Side-chain changes in a minibinder against a DUF3310 domain-containing protein

The site on this DUF3310 domain-containing protein mixes aromatic rings, charged side chains and exposed backbone. A binder has to cover such a surface while making up for the water it strips from each polar group. The binder here is a helical miniprotein of 64 residues. All structures and binding effects below are inferred by computation, and none is measured.

Target sequence: MEKQDNINPSHYRSRAVECIEFTERLNFCMGNAFKYVWRHREKNGAEDLKKAQWYLQRQLDSCAVMHLLESEEYADLMEMLEKCRLDDLMQHVLEEILYHAFFESEESLLAAMCGVSELLKEYGDERT

Starting binder sequence: MTLEEFKAKMKKRFPGEKEALEEIFDLLEELDEDTAQEMIDEADESGGSDLEQFIELLRVKKNQ

Predicted starting complex, target first:
């Protein structure tokens, strides 16, 4: 496979974004779900995604109220996330987590849950 | 971070929340060591401050 990241802007290190810059604005469930999706390739891959599923399910079951994000904070976080240039599915999942945190939308929470399931499929079938 | 370090940090962060913190620490001591350590690390790394949700999460973990 020769189609790797052929264009990699040199400014990537100057915009080093830490996961906590996102998660400190979220409640425990959504922050940990975000963290586990964010770093699953660096730690345990599928196991981290299963932990993210657990926290997303807890958020859904508890209907926990988010600490409200101000519209300015939401816009800043979304812009930072877009600049991370994560793969499309990870990007989508993390965007839905932020959207849920700002708008408390159940639809976005369910979308994040579905996206984590799709990410998990990419780690292979456990029952093969 | 050790459980004792976490306790000290949480008492400093939440000096008026003695009852909530006692519940949290009791629940952490009832969990198996690996699960308790994971919850401590997750709380510290995320920076979350919703003690009621943290208690709820610990209760769910204990019953699993």
């Amino acid at each position: 496979m020769e189609k790797q990241d052929n264009i990699n802007p040199s400014h990537y290190r100057s915009r080093a974004v830490e996961c906590i810059e996102f998660t400190e604005r979220l409640n425990f469930c959504m922050g940990n779900a975000f963290k586990y999706v964010w770093r699953h390739r660096e730690k345990n891959g599928a196991e981290d995604l299963k932990k993210a599923q657990w926290y997303l399910q807890r958020q859904l079951d508890s209907c926990a109220v988010m600490h409200l994000l101000e519209s300015e904070e939401y816009a800043d976080l979304m812009e930072m996330l877009e600049k991370c240039r994560l793969d499309d599915l990870m990007q989508h999942v993390l965007e839905e987590i932020l959207y849920h945190a700002f708008f408390e939308s159940e639809e976005s929470l369910l979308a994040a849950m579905c996206g984590v399931s799709e990410l998990l499929k990419e780690y292979g079938d456990e029952r093969t | 971070m050790t459980l004792e370090e976490f306790k000290a940090k949480m008492k400093k962060r939440f000096p008026g929340e003695k009852e909530a913190l006692e519940e949290i620490f009791d629940l952490l001591e009832e969990l198996d060591e690996d699960t308790a350590q994971e919850m401590i690390d997750e709380a510290d790394e995320s920076g979350g401050s919703d003690l009621e949700q943290f208690i709820e999460l610990l209760r769910v973990k204990k019953n699993q």

Each variant is made from the working design, initially the starting binder, and compared with it. Changes carry forward only when they improve the prediction.

1. Binder Glu38, on helix 3, forms a salt bridge with target Lys51. What is E38R likely to do to binding? Likely diminish it greatly. The variant cannot be placed reliably on the target, so its contacts are unknown. Arginine puts a positive charge where the lysine had a negative partner, which probably turns attraction into repulsion.

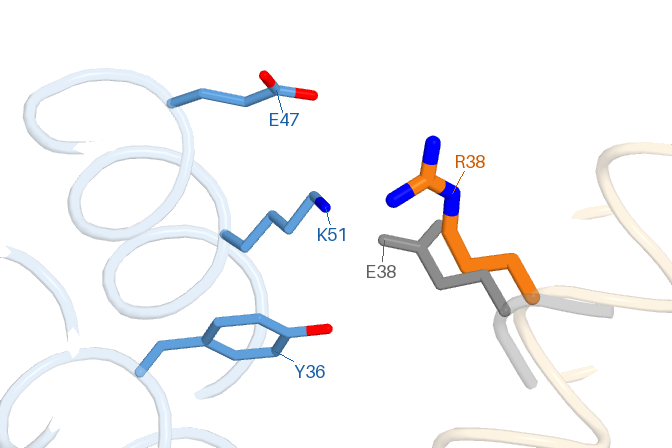
E38R is shown near target Tyr36, Glu47 and Lys51, with the old side chain gray, the new one orange and target residues blue. Only one of the repeated predictions is pictured each time, with dashes for its possible hydrogen bonds; the text follows the consensus of the predictions, so the two can differ.

2. On the same helix, binder Glu42 rests against target Asn32 and hydrogen-bonds to Tyr36 and Tyr55, while binder Glu45 pairs with target Lys35 and Arg39. Is the E42K, E45K variant going to bind worse? Yes, it is predicted to be far worse. No dependable binding arrangement emerges. The lysines are probably repelled by the target's basic side chains, though their separate effects are unknown.

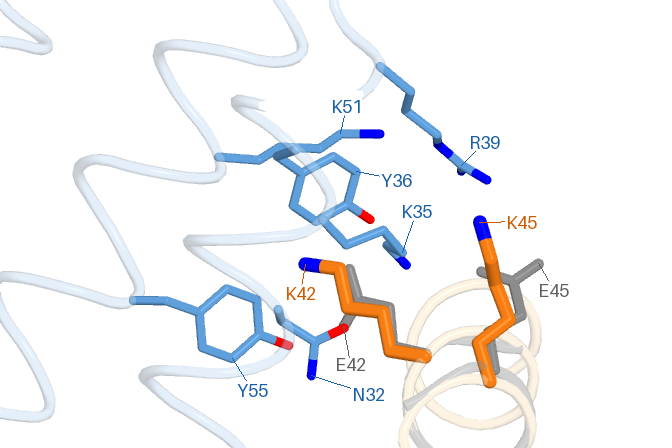
E42K and E45K are laid onto the earlier design's pose, near target Lys35, Tyr36, Arg39 and Tyr55.

3. Binder Ala43 touches target Phe28. Binder Gln53, on helix 4, lies against target Asn27 and Phe28 and hydrogen-bonds to the latter's backbone. Is A43W with Q53L something I'd regret ordering? Probably, since predicted binding gets worse. The structure of the complex is uncertain. Tryptophan may crowd the target ring and leucine cannot make glutamine's hydrogen bond, so either change could be responsible.

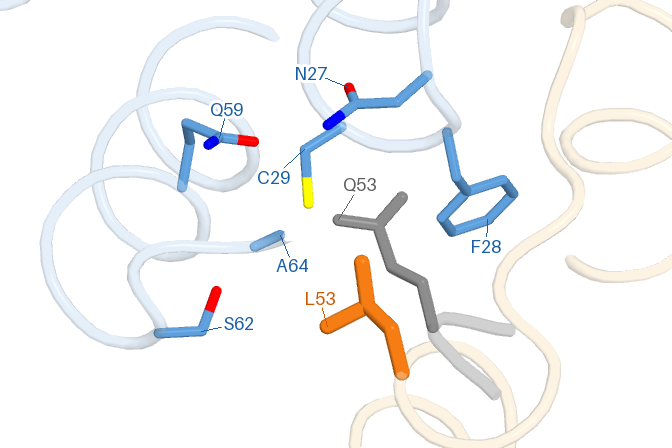
Q53L is shown with target Asn27, Phe28, Cys29 and Gln59.

4. Binder Glu42 meets target Asn32, Tyr36 and Tyr55, whereas the binder's terminal Gln64 has no lasting contact. Where does the E42D, Q64F variant stand relative to the working design? Ahead in predicted binding, so both changes carry forward. Asp42 keeps the old contacts and adds a salt bridge to target Lys35, although binder Leu57 loses touch with target Phe28. Phe64 still has no steady partner. The shorter acid is therefore the likelier cause, but no variant isolates it.

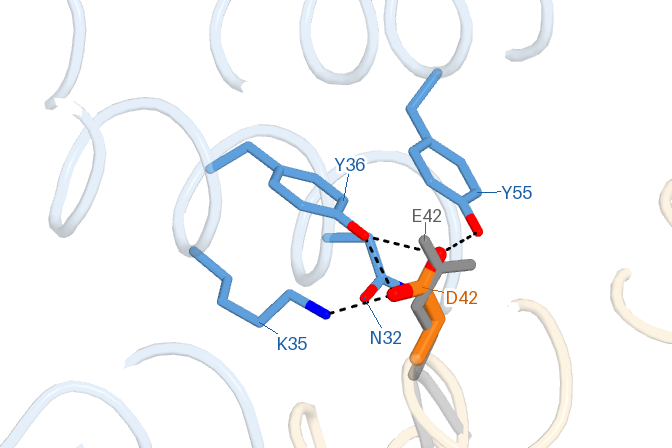
E42D is shown among target Asn32, Lys35, Tyr36 and Tyr55.

5. On helix 4, binder Leu51 grazes target Phe28 and binder Phe54 packs against it. What are L51R and F54W likely to do to binding? Likely weaken it sharply. There is no trustworthy pose to inspect. A charge and a larger ring may disrupt this nonpolar contact, or the packing of the binder itself.

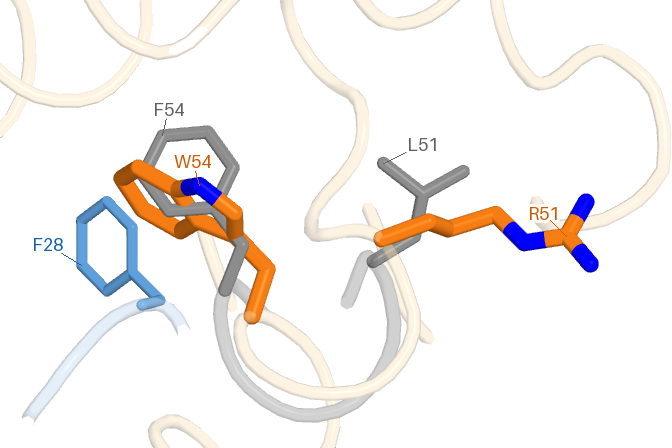
L51R and F54W are shown beside target Phe28.

6. Binder Lys61, late in helix 4, lies against target Trp54. Is the K61W variant going to bind worse? Yes, according to the prediction. Trp61 still contacts that ring, but binder Leu57 loses its contact with target Tyr55. A bulky, rigid indole may shift the helix in a way that the slender lysine does not.

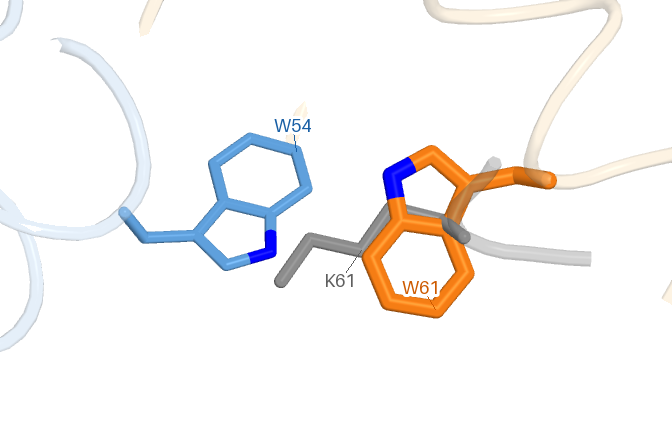
K61W is shown beside target Trp54.

7. Binder Leu57, on helix 4, touches target Cys29, Trp54, Tyr55 and Arg58. Would I regret ordering L57V? No, it improves predicted binding and joins the working design. Val57 keeps target Trp54 and Tyr55, gives up Cys29 and Arg58, and gains Phe28. Binder Glu56 also forms a salt bridge with target Arg58. The shorter side chain probably lets the helix sit more comfortably against the aromatic rings.

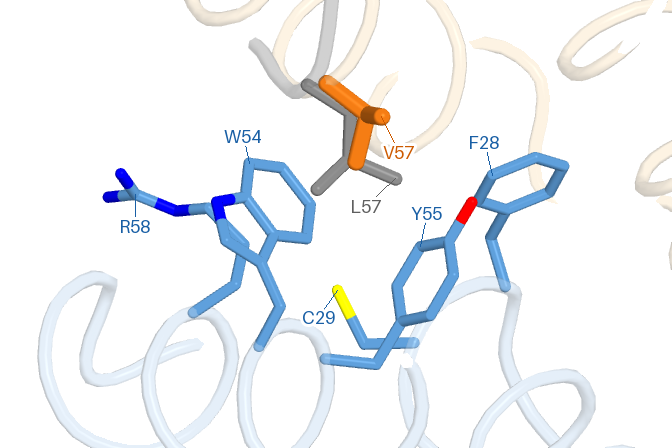
L57V is shown with target Phe28, Cys29, Trp54, Tyr55 and Arg58.

8. Binder Glu45 forms salt bridges with target Lys35 and Arg39. Where does E45F stand against the working design? Behind it in computed binding. Phe45 packs against target Phe28, and binder Asp42 gains a backbone hydrogen bond to target Asn32. However, the glutamate's salt bridges vanish, as do the backbone bonds from binder Ser46 to target Thr23 and Glu24. The aromatic contact apparently does not repay those polar losses.

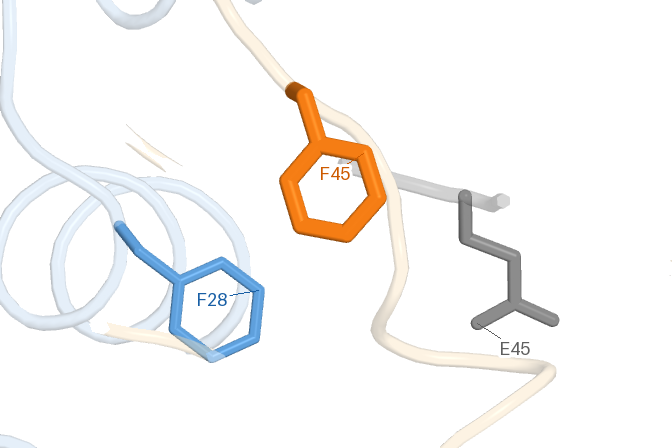
E45F is shown near target Phe28, with the old binder laid onto the new pose.

9. Binder Gly48, in the loop between helices 3 and 4, only brushes target Leu26. What is G48S likely to do to binding? Likely enhance it, and the change is kept. Ser48 hydrogen-bonds to the backbone of target Leu26 and Phe28 and packs against Phe28. A small hydroxyl seems well suited to this exposed loop backbone, enough to outweigh the loss of the bridge between binder Glu56 and target Arg58.

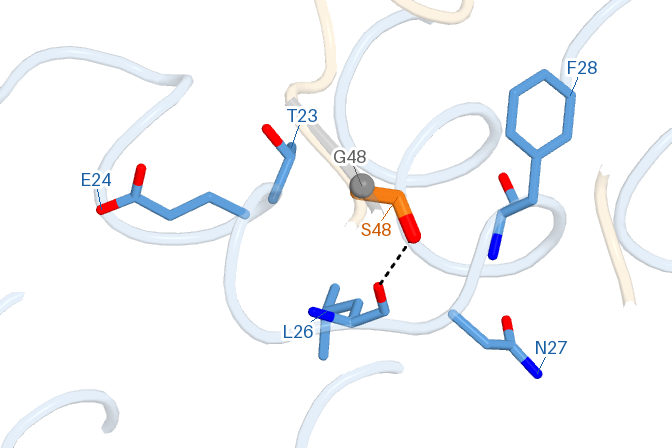
G48S is shown with target Leu26, Asn27 and Phe28.

10. Binder Asp44, on helix 3, scarcely reaches target Ile20, and binder Asp50, in the loop, rests on target Asn27. Is the D44S, D50N variant going to bind worse? Yes, modelled binding is weaker. Both new residues keep the old contacts, so contacts do not explain the result. Removing negative charge near a site with several basic residues is one possible cause.

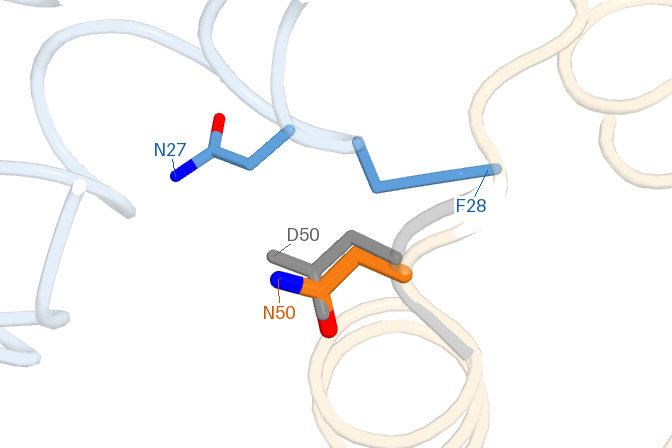
D50N is shown with target Asn27 and Phe28.

11. Binder Gln53 now hydrogen-bonds to target Asn27 and Gln59 and to the backbone of Phe28 and Cys29. Binder Val57 sits against target Phe28, Trp54 and Tyr55. Is Q53M with V57L an order I'd regret? Probably, as predicted binding declines. Met53 keeps the packing but none of the hydrogen bonds. Leu57 adds target Cys29 and Arg58, while binder Val60 loses target Trp54. Both changes may contribute, since one removes polar bonds and the other reverses a favorable change.

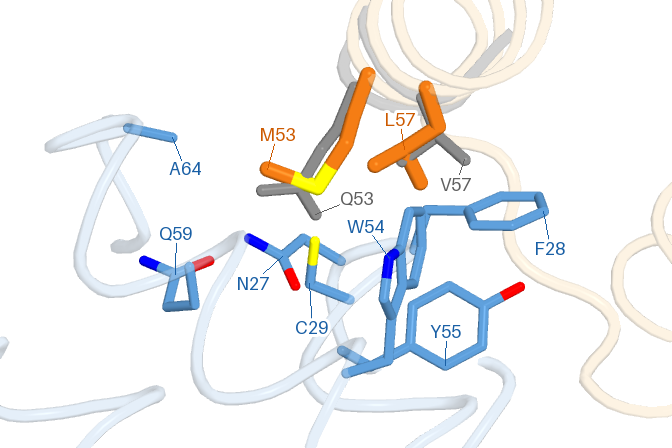
Q53M and V57L are shown with target Asn27, Phe28, Cys29, Trp54, Tyr55 and Gln59.

12. Binder Asp42 bonds to target Lys35, Tyr36 and Tyr55, and binder Glu45 also pairs with that lysine. Where does the D42A, E45D variant stand? Far behind the working design in predicted binding. Ala42 makes only glancing contacts, and binder Glu38 loses its bridge to target Lys51. Asp45 bridges target Lys35 and Arg39, so the missing carboxylate at 42 is the more obvious suspect, though the changes are not tested separately.

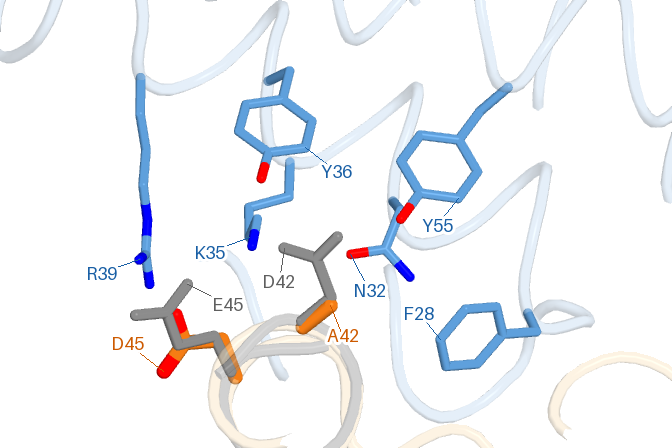
D42A and E45D are shown with target Asn32, Lys35, Tyr36, Arg39 and Tyr55.

13. Binder Gly47, in the loop, lies just within reach of target Ile20 and Glu24. What is G47R likely to do to binding? Likely little or nothing, so glycine stays. Arg47 leans on target Ile20 but forms no salt bridge with Glu24. The added contact may be too peripheral to matter.

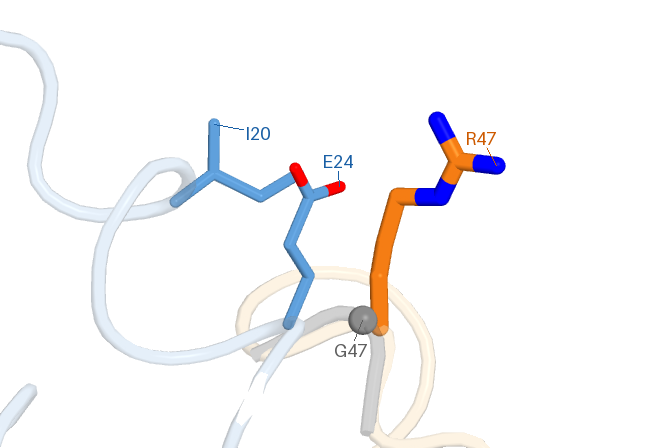
G47R is shown near target Ile20 and Glu24.

14. Binder Glu45 pairs with target Lys35, and the backbone of binder Ser46 hydrogen-bonds to target Thr23 and Glu24. Is the E45L, S46N variant going to bind worse? Yes, much worse by prediction. Leu45 hardly touches the target. Asn46 keeps the backbone bonds and adds bonds to target Asn32 and the Phe28 backbone, while binder Ser48 stops packing against that phenylalanine. Losing the acid is a plausible cause, as with E45F, but asparagine may also crowd the loop.

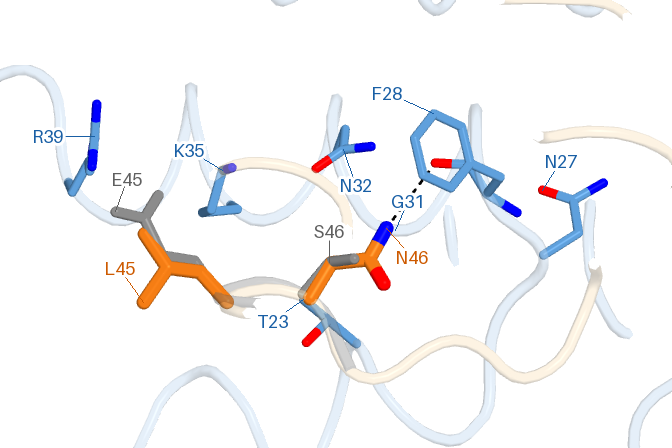
E45L and S46N are shown with target Thr23, Phe28, Asn32, Lys35 and Arg39.

15. Binder Lys61 still rests on target Trp54. Would I regret ordering K61G? Probably, because expected binding gets worse. Gly61 has no steady contact, and binder Phe64 meets the tryptophan instead. Glycine removes side-chain packing and may loosen the helix. Taken with K61W, this suggests that a long, flexible side chain suits the position.

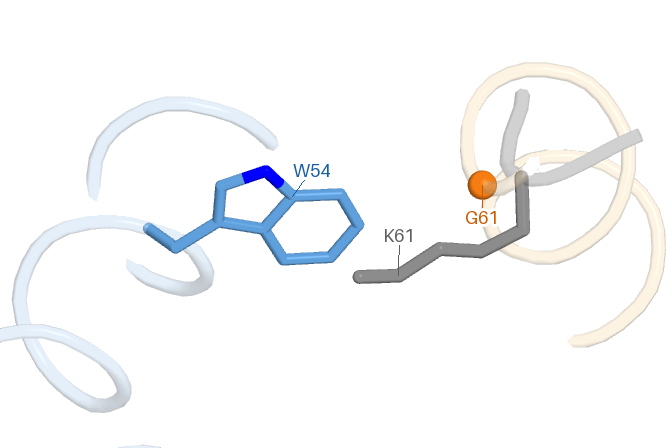
K61G is shown beside target Trp54.

16. Binder Ser46 holds target Thr23 and Glu24 through its backbone, and binder Val60, on helix 4, touches target Trp54 and Arg58. Where does the S46T, V60E variant stand? About level with the working design in predicted binding, so neither change is kept. Thr46 retains the backbone bonds and packs against target Thr23, Asn32 and Lys35. Glu60 stays on target Trp54 and, along with binder Glu56, bridges to target Arg58. The cost of removing water may cancel these gains, or the changes may offset each other.

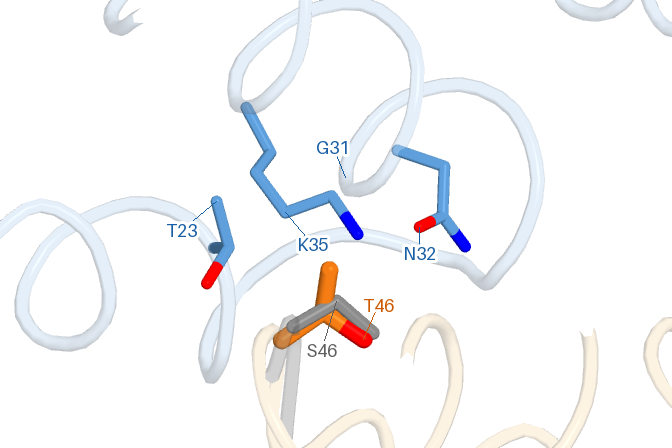
S46T is shown with target Thr23, Gly31, Asn32 and Lys35.

17. Binder Ser48 hydrogen-bonds to the backbone of target Leu26 and Phe28. What is S48T likely to do to binding? Likely nothing much, and serine remains. Thr48 keeps the Leu26 bond and the Phe28 packing but loses the Phe28 bond, and binder Ala43 slips off that ring. The shared hydroxyl seems to preserve enough of the interaction.

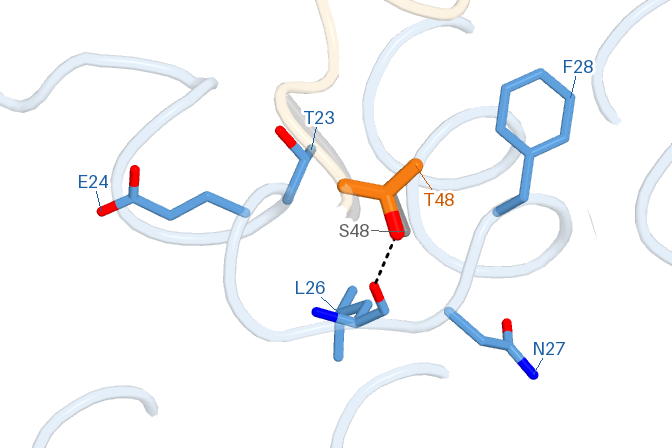
S48T is shown with target Leu26, Asn27 and Phe28.

18. Binder Ala43 touches target Phe28, and binder Glu45 pairs with target Lys35. Is the A43I, E45D variant going to bind worse? Yes, the predicted loss is large. Both new residues keep their partners, and some packing is gained nearby. However, binder Ser46 loses its bonds to target Thr23 and Glu24, and binder Ser48 loses its bond to target Leu26. Extra bulk at 43, shorter reach at 45, or both may pull this stretch out of alignment.

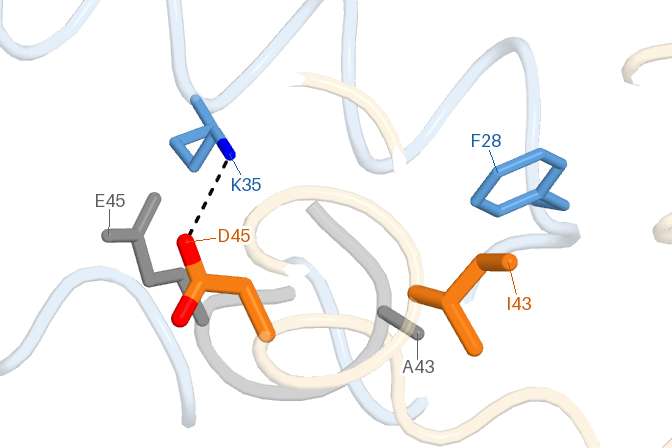
A43I and E45D are shown with target Phe28 and Lys35.

The best design overall is variant 9, which carries E42D, G48S, L57V and Q64F. It is predicted to bind far better than the start, and its interface is modelled with confidence.

Final binder sequence: MTLEEFKAKMKKRFPGEKEALEEIFDLLEELDEDTAQEMIDDADESGSSDLEQFIEVLRVKKNF

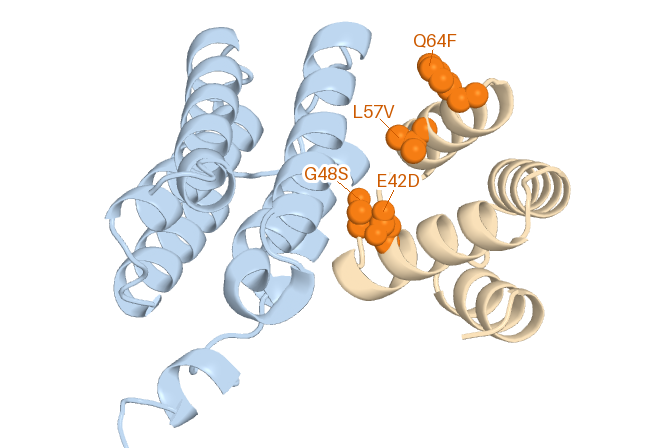
The final complex is shown with the target pale blue, the binder pale orange and the side chains that differ from the start as orange spheres.

The predictions favor an acidic face on binder helix 3. Glu38 meets target Lys51, Asp42 joins target Lys35, Tyr36 and Tyr55, and Glu45 also reaches Lys35. They also favor hydrogen bonds along target Thr23 to Cys29, supplied by the binder's backbone at 46, a small hydroxyl side chain at 48 and glutamine at 53. Against target Phe28, Trp54 and Tyr55, the favored design presents a small Ala43, an aromatic Phe54, compact valines at 57 and 60, and a flexible Lys61. Binder position 47 tolerates arginine, and the value of Phe64 is unresolved.

The predictions argue against reversing or removing the acidic charges, and against tryptophan or glycine at 61. Extra bulk at 43 or 54, arginine at 51 and nonpolar residues at 53 also look unfavorable, though that evidence comes only from paired changes. Added packing is not expected to help when it costs the salt bridges or backbone hydrogen bonds.